Mutating a nanobody against a RING-type domain protein

The target is a RING-type domain-containing protein from Bacteroidota, and the sequence used may be a single domain of it.

Target sequence: MLEIRPNCEHCNKDLPYNSEEAMICSFECTYCKECALELFENVCPSCSGNFIQRPIRPSFHLKKYPVSKERVFIPKNKNLTKQNTETYKNILPIKR

Starting nanobody sequence: EVQLVESGGGLVQAGGSLRLSCVASGITIRDRSFAWYRQPPGNERDWVATIGRRSNDYADSVKGRFTVSRDNAKNTLYLQMNSLEPEDTATYYCWDMEDVIWGQGTLVTVSS

Structure prediction before any mutation:
Amino acid sequence: MLEIRPNCEHCNKDLPYNSEEAMICSFECTYCKECALELFENVCPSCSGNFIQRPIRPSFHLKKYPVSKERVFIPKNKNLTKQNTETYKNILPIKR
Amino acid sequence: EVQLVESGGGLVQAGGSLRLSCVASGITIRDRSFAWYRQPPGNERDWVATIGRRSNDYADSVKGRFTVSRDNAKNTLYLQMNSLEPEDTATYYCWDMEDVIWGQGTLVTVSS
Repeated sequence: MLEIRPNCEHCNKDLPYNSEEAMICSFECTYCKECALELFENVCPSCSGNFIQRPIRPSFHLKKYPVSKERVFIPKNKNLTKQNTETYKNILPIKR
Repeated sequence: EVQLVESGGGLVQAGGSLRLSCVASGITIRDRSFAWYRQPPGNERDWVATIGRRSNDYADSVKGRFTVSRDNAKNTLYLQMNSLEPEDTATYYCWDMEDVIWGQGTLVTVSS
């Protein structure tokens, strides 16, 4: 089941269940739009895949299927991610 | 070398206002993303606000009371804090998202 994580892993911005700013990769790493699209240029620093906007879980499901409370705040220094971003940013996700 | 220096912290009564500044050197702030954080005494560093390339965003606890801005000519970021509450007491930090660089912090104490 898709895990609704509470924050951007890079900048710690809150990403509540109904945020339109939450982006996920295929391994469910969670970032805000600013980090995922502007900083990482649509290249996940962990898996090199693209990001997609996290779907919103309807609020009436949250009682039985609550969001995750586990915060992960592990910033990615550009010097550590630069080569990965440059390698893949101009390659369509389907061809990566 | 990229450096961020916060200033403007101090003691203020509840209901009061402060403006924090973050002066950047070694980079230009134009077209870069930054954020403000705060660390209450004995607690973790919490996200307060994002100064994005296109828009800004705020934690629910400060929305409507805090405003971020930038002055590109002075290479300075601002955090305007209004209607301060004792719960806003913390060391406030600015942060460069791209290079992952923190400032030294500035202490804000809000008395009841």

The site comprises a target loop spanning H10 to D14, a helix bearing E34, E38 and L39, and a stretch around P75 and K78. Numbering is sequential along each chain, and residues belong to the nanobody unless marked as the target's. All structures and binding outcomes here come from computational prediction, not from measurement. Each variant is made from the best design so far, the incumbent, and compared with it.

1. The mutation D to L at position 99, in CDR3, is predicted to be strongly affinity-reducing. D99 hydrogen-bonds to target N77 through its backbone, whereas the variant has no reliable binding pose. Leucine could make the same backbone bond, so this contact does not explain the loss.

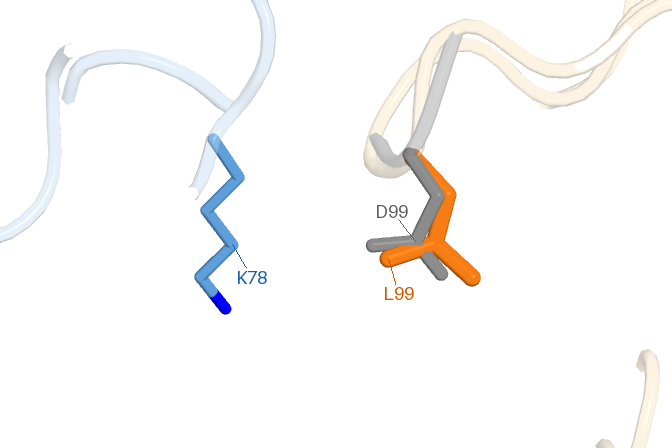
D to L at position 99 is overlaid on the incumbent's pose near target K78, with the old side chain gray, the new one orange and target residues blue. Here and below, any dashes link polar atoms that lie close in one sampled model; the discussion ignores those that don't recur across predictions.

2. In the modelled complex, the variant with S to A at position 33 and D to P at position 57 binds far less favorably than the incumbent. S33 in CDR1 hydrogen-bonds to target E34, and D57 in CDR2 forms a salt bridge with target K13. The variant lacks both polar groups and cannot be placed with confidence. Either mutation could be responsible.

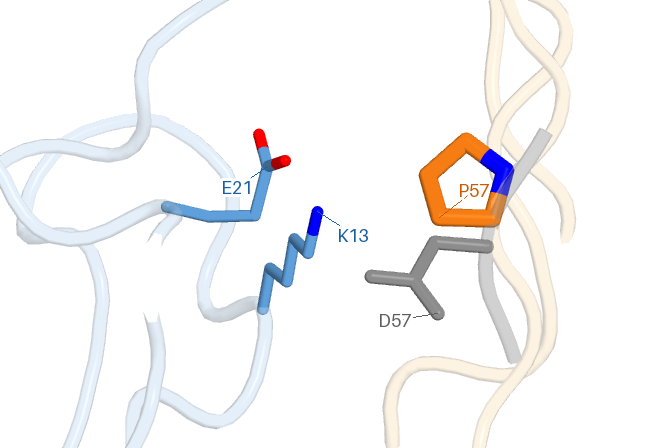
D to P at position 57 is shown with target K13 and E21.

3. For R to I at position 53 with V to P at position 100, binding is expected to fall sharply. R53 in CDR2 lies against target E38 and makes a backbone hydrogen bond to target E34, while V100 in CDR3 rests on target P75 and N77. No dependable pose emerges. Lost positive charge or a backbone constrained by proline may be the cause.

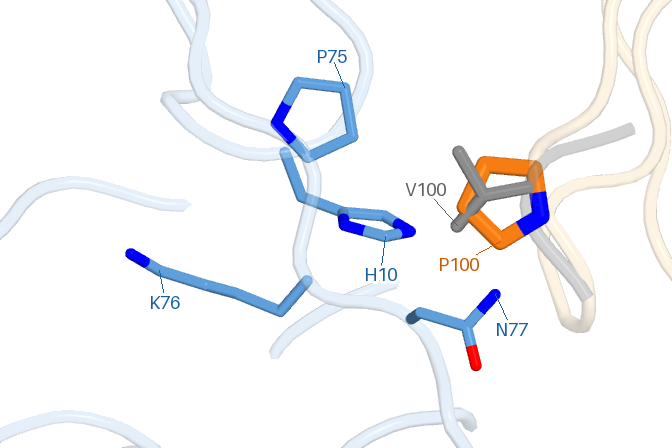
V to P at position 100 is overlaid on the incumbent's pose near target H10, P75, K76 and N77.

4. Following D to E at position 57 and V to I at position 100, the nanobody is predicted to bind much more weakly. Both mutations preserve the chemistry facing the target, an acid at its K13 and a branched hydrocarbon at its P75 and N77, yet the pose becomes uncertain. One or both positions may have little room for an extra carbon.

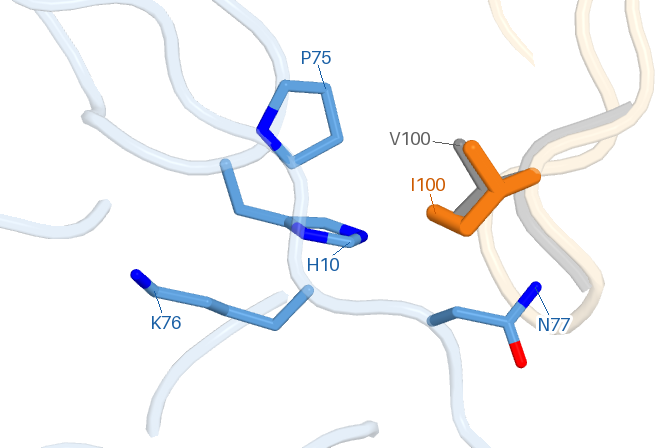
V to I at position 100 is overlaid on the incumbent's pose near target H10, P75, K76 and N77.

5. Assessed for target binding, the variant with M to W at position 97 is computed to bind less strongly than the incumbent. This CDR3 residue keeps its backbone hydrogen bond to target H10 but trades contact with target C11 for the helix, at target E34, C35 and L39. Meanwhile S33 loses its packing against target E34, R53 loses its helix contacts, and D57 approaches the like-charged target E21. The bulky indole seems to reach the helix at its neighbors' expense.

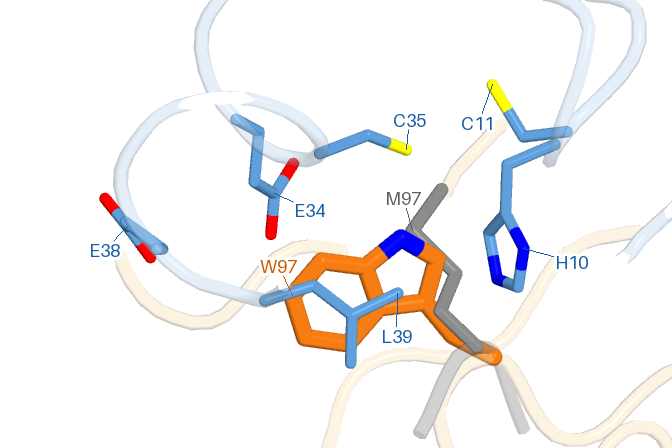
M to W at position 97 is shown with target H10, C11, E34, C35, E38 and L39.

6. Mutating S to N at position 33 greatly weakens predicted affinity. Serine sits against target E34 and hydrogen-bonds to it, but asparagine yields no convincing complex. Since an amide can also donate hydrogen bonds, size or geometry probably matters here as well as polarity.

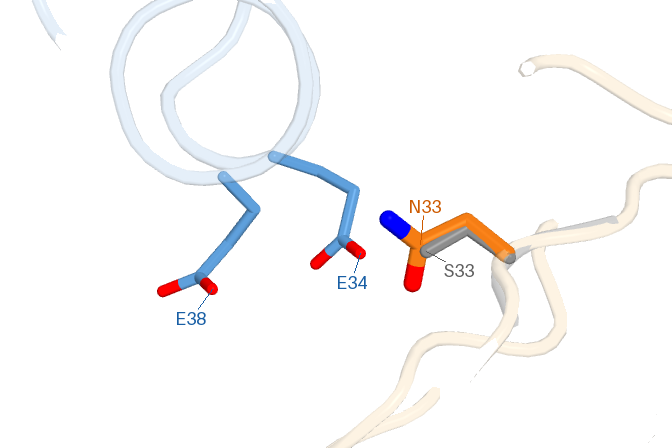
S to N at position 33 is overlaid on the incumbent's pose near target E34 and E38.

7. The pair R to I at position 53 and E to R at position 98 is classed by prediction as strongly affinity-reducing. E98 in CDR3 touches target L39 and holds target K78 by a salt bridge and a backbone-to-backbone hydrogen bond. The variant's pose is unresolved. It puts a positive charge near that lysine and removes one beside target E38, and either could be costly.

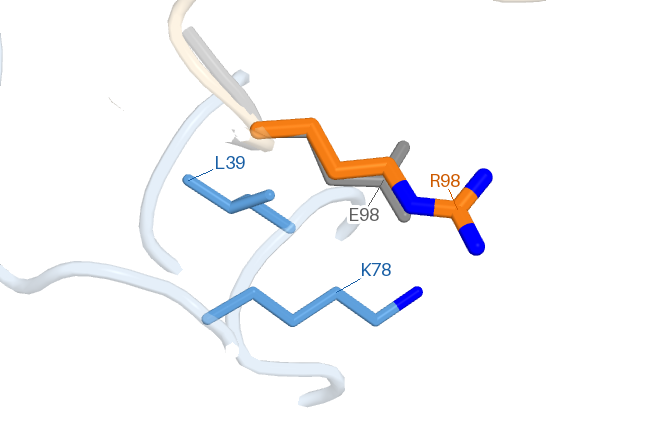
E to R at position 98 is overlaid on the incumbent's pose near target L39 and K78.

8. With S to K at position 33 and T to W at position 50, the modelled nanobody binds far less favorably. S33 bonds to target E34, and T50 in CDR2 only grazes target K13. Although lysine could in principle pair with the glutamate, no reliable pose is found. Both replacements are larger, which suggests crowding.

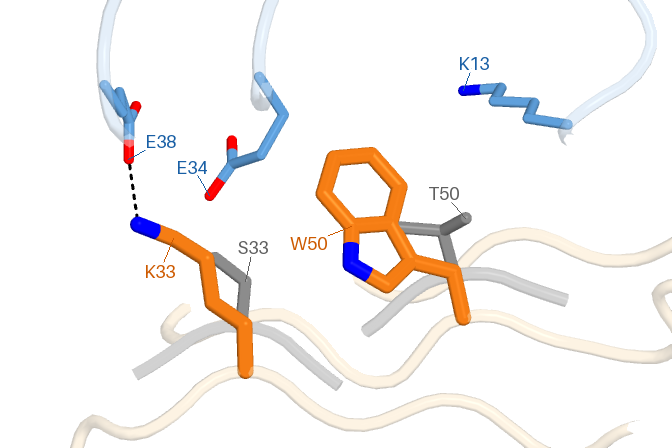
S to K at position 33 and T to W at position 50 are shown with target K13, E34 and E38.

9. For M to F at position 97, binding is expected to rise. Phenylalanine retains the backbone bond to target H10 and the contact with target C11, and adds target E34, C35 and L39. Unlike tryptophan, it costs its neighbors no contacts, so the smaller ring appears to fit between loop and helix. This variant replaces the starting design as the incumbent.

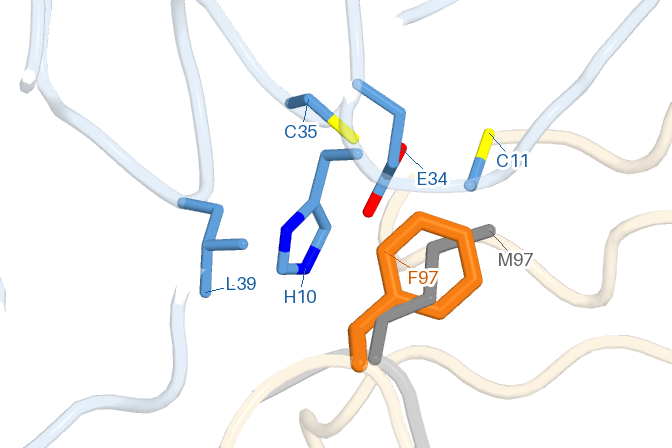
M to F at position 97 is shown with target H10, C11, E34, C35 and L39.

10. Following G to K at position 52 and D to G at position 57, predicted binding is much weaker. G52 in CDR2 just brushes target E34, and D57 pairs with target K13. The variant has no well-defined pose, perhaps because lysine lacks room or because glycine cannot supply the salt bridge.

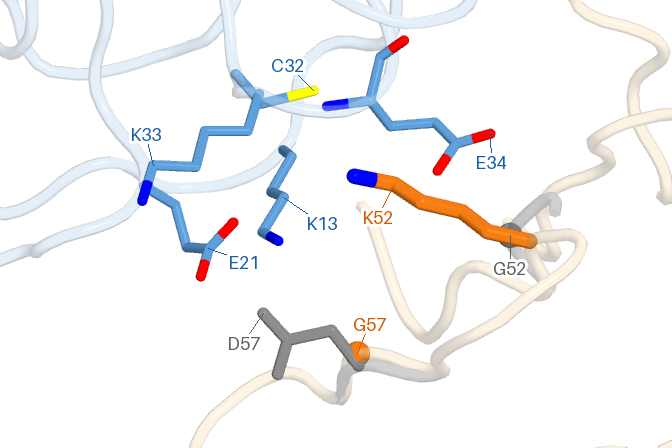
G to K at position 52 and D to G at position 57 are overlaid on the incumbent's pose near target K13, E21, C32, K33 and E34.

11. The variant with R to G at position 53 is computed to bind the target far less strongly. In the incumbent, R53 makes its backbone bond to target E34, lies along target E38 and hydrogen-bonds to that glutamate's backbone. Glycine gives no trustworthy pose, plausibly because it removes the side chain and loosens the loop.

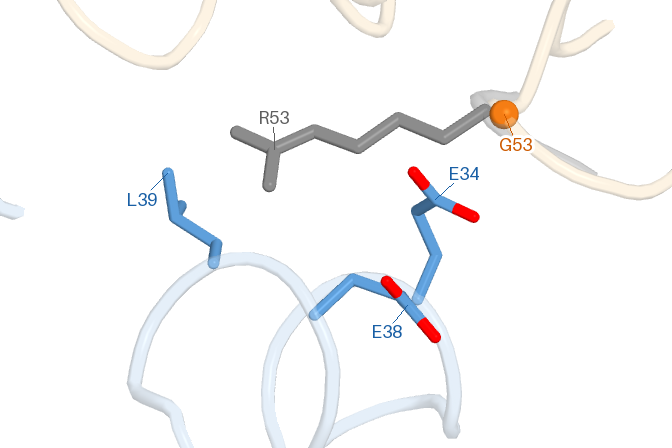
R to G at position 53 is overlaid on the incumbent's pose near target E34, E38 and L39.

12. Mutating R to Y at position 53 sharply weakens predicted affinity. Arginine's contacts with target E34 and E38 give way to an uncertain pose. Tyrosine's bulk and hydroxyl apparently cannot replace a flexible, positive side chain against this acidic helix.

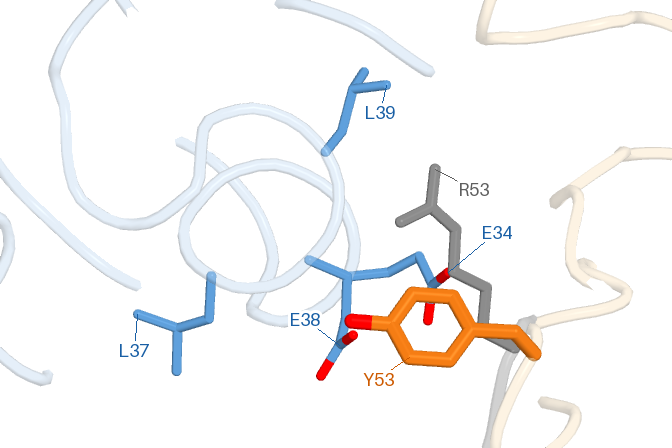
R to Y at position 53 is overlaid on the incumbent's pose near target E34, L37, E38 and L39.

13. The mutation V to S at position 100 is predicted to be affinity-reducing. Valine rests on target P75 and N77, whereas serine only skims target H10 and P75. Nearby, E98 exchanges its backbone bond to target K78 for a packing contact. Valine's compact nonpolar shape may help seat CDR3.

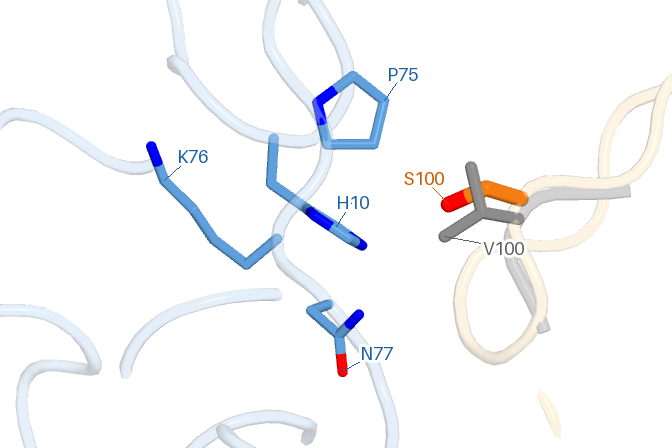
V to S at position 100 is shown with target H10, P75, K76 and N77.

14. In the modelled complex, the variant with R to A at position 53 binds far less favorably. Alanine could keep the backbone bond to target E34 without glycine's flexibility, yet it too gives no reliable pose. This points to the arginine side chain and its hold on target E38.

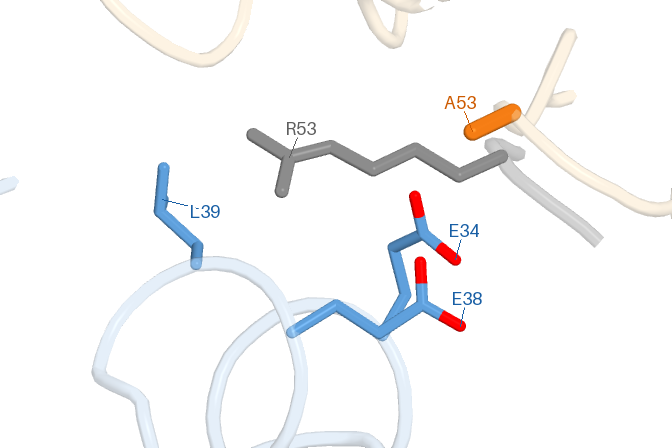
R to A at position 53 is shown with target E34, E38 and L39.

15. For G to H at position 52 with R to Y at position 53, binding is expected to fall steeply. Rings replace the residues facing target E34 and E38, and the complex is unresolved. The tyrosine is very costly alone, so histidine's effect cannot be read.

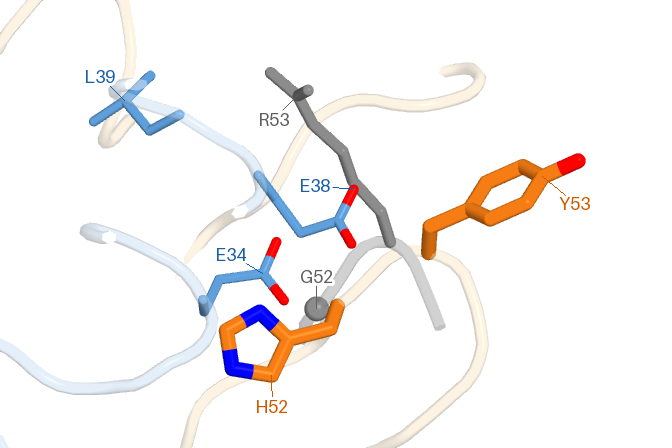
G to H at position 52 and R to Y at position 53 are overlaid on the incumbent's pose near target E34, E38 and L39.

16. Following R to Q at position 32 and E to W at position 98, the nanobody is predicted to bind more strongly. R32 in CDR1 lies near the like-charged target K78, whereas glutamine makes no persistent contact. E98 meets target L39 and K78, but tryptophan spreads across target H10, L39, F40, N77, K78, T81 and K82. Target K78 loses its backbone bond to position 98 and a salt bridge with D99, while W95 leaves target H10 and F97 leaves target E34. Broader packing, relieved repulsion or both presumably outweigh these losses. The variant becomes the incumbent.

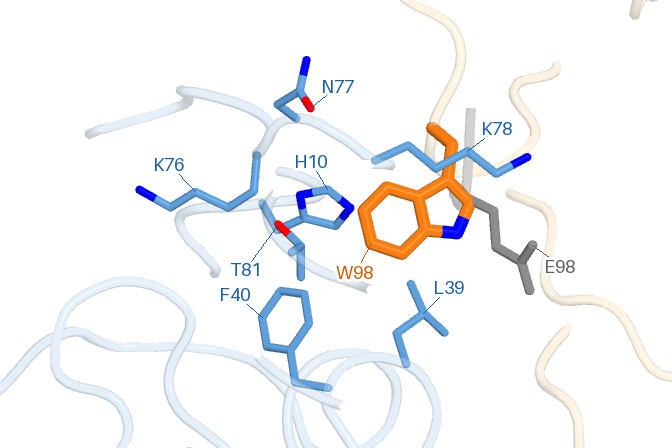
E to W at position 98 is shown with target H10, L39, F40, K76, N77, K78 and T81.

17. The variant with R to Y at position 54 and W to Y at position 98 is computed to bind the target far less strongly. R54 in CDR2 forms a salt bridge with target E38, which Y54 scarcely reaches. Y98 restores the backbone bond to target K78 but lies against only that residue and target L39. R53 swaps its bond to the backbone of target E38 for a salt bridge, and F97 leaves target L39. Gains by Y37 at target F73 and W95 at target H10 evidently do not compensate.

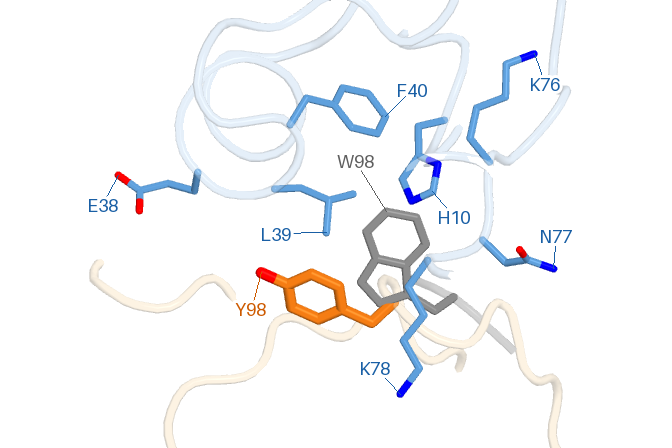
W to Y at position 98 is shown with target H10, E38, L39, F40, K76, N77 and K78.

18. Combining R to I at position 54 with W to F at position 98 greatly weakens predicted affinity. I54 loses target E38 altogether. F98 keeps target H10, L39, K78 and T81 but not target F40, N77 or K82, and R53 and W95 change contacts as in variant 17. Both variants remove R54 and shrink the ring at position 98, so the two costs cannot be separated.

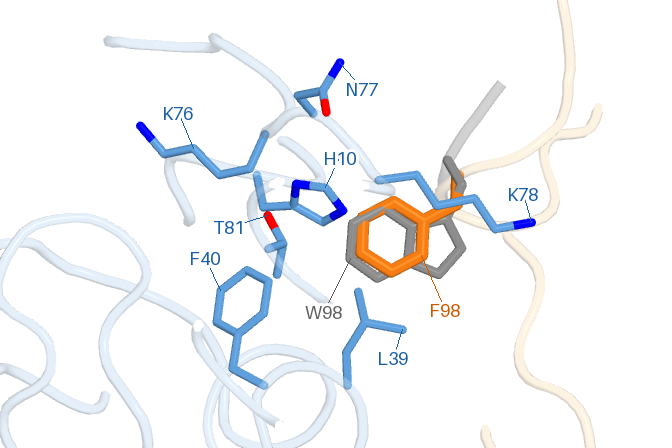
W to F at position 98 is shown with target H10, L39, F40, K76, N77, K78 and T81.

The best design is variant 16, which carries R to Q at position 32, M to F at position 97 and E to W at position 98. It is predicted to bind far better than the starting nanobody, with moderate confidence in the modelled interface.

Final sequence: EVQLVESGGGLVQAGGSLRLSCVASGITIRDQSFAWYRQPPGNERDWVATIGRRSNDYADSVKGRFTVSRDNAKNTLYLQMNSLEPEDTATYYCWDFWDVIWGQGTLVTVSS

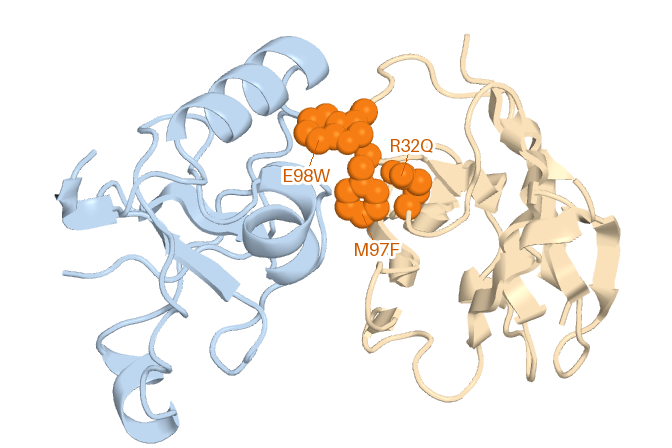
The final complex is shown with the target pale blue, the nanobody pale orange and the side chains that differ from the start as orange spheres.

Against this target, the predictions favor CDR3 aromatics sized to their surroundings. Phenylalanine, rather than tryptophan, at position 97 spans target C11, C35 and L39. Tryptophan at position 98 covers the surface between target F40 and K82, and is favored in combination with a neutral Q32.

Along the target's acidic helix, they favor a small hydrogen-bonding serine at position 33 and arginine at position 53, and probably at position 54 too. At the target's H10 to D14 loop, D57 supplies a salt bridge, while framework residues Y37, R45 and W47 and the CDR3 residue W95 make contacts that no variant tests.

The predictions disfavor replacing R53, enlarging S33, or introducing leucine at position 99 or serine at position 100, although those last positions make no steady contact in the final model. Larger residues at positions 50 and 52 and replacements of D57 fare poorly too, but appear only in paired mutations, so the case for avoiding them is less certain.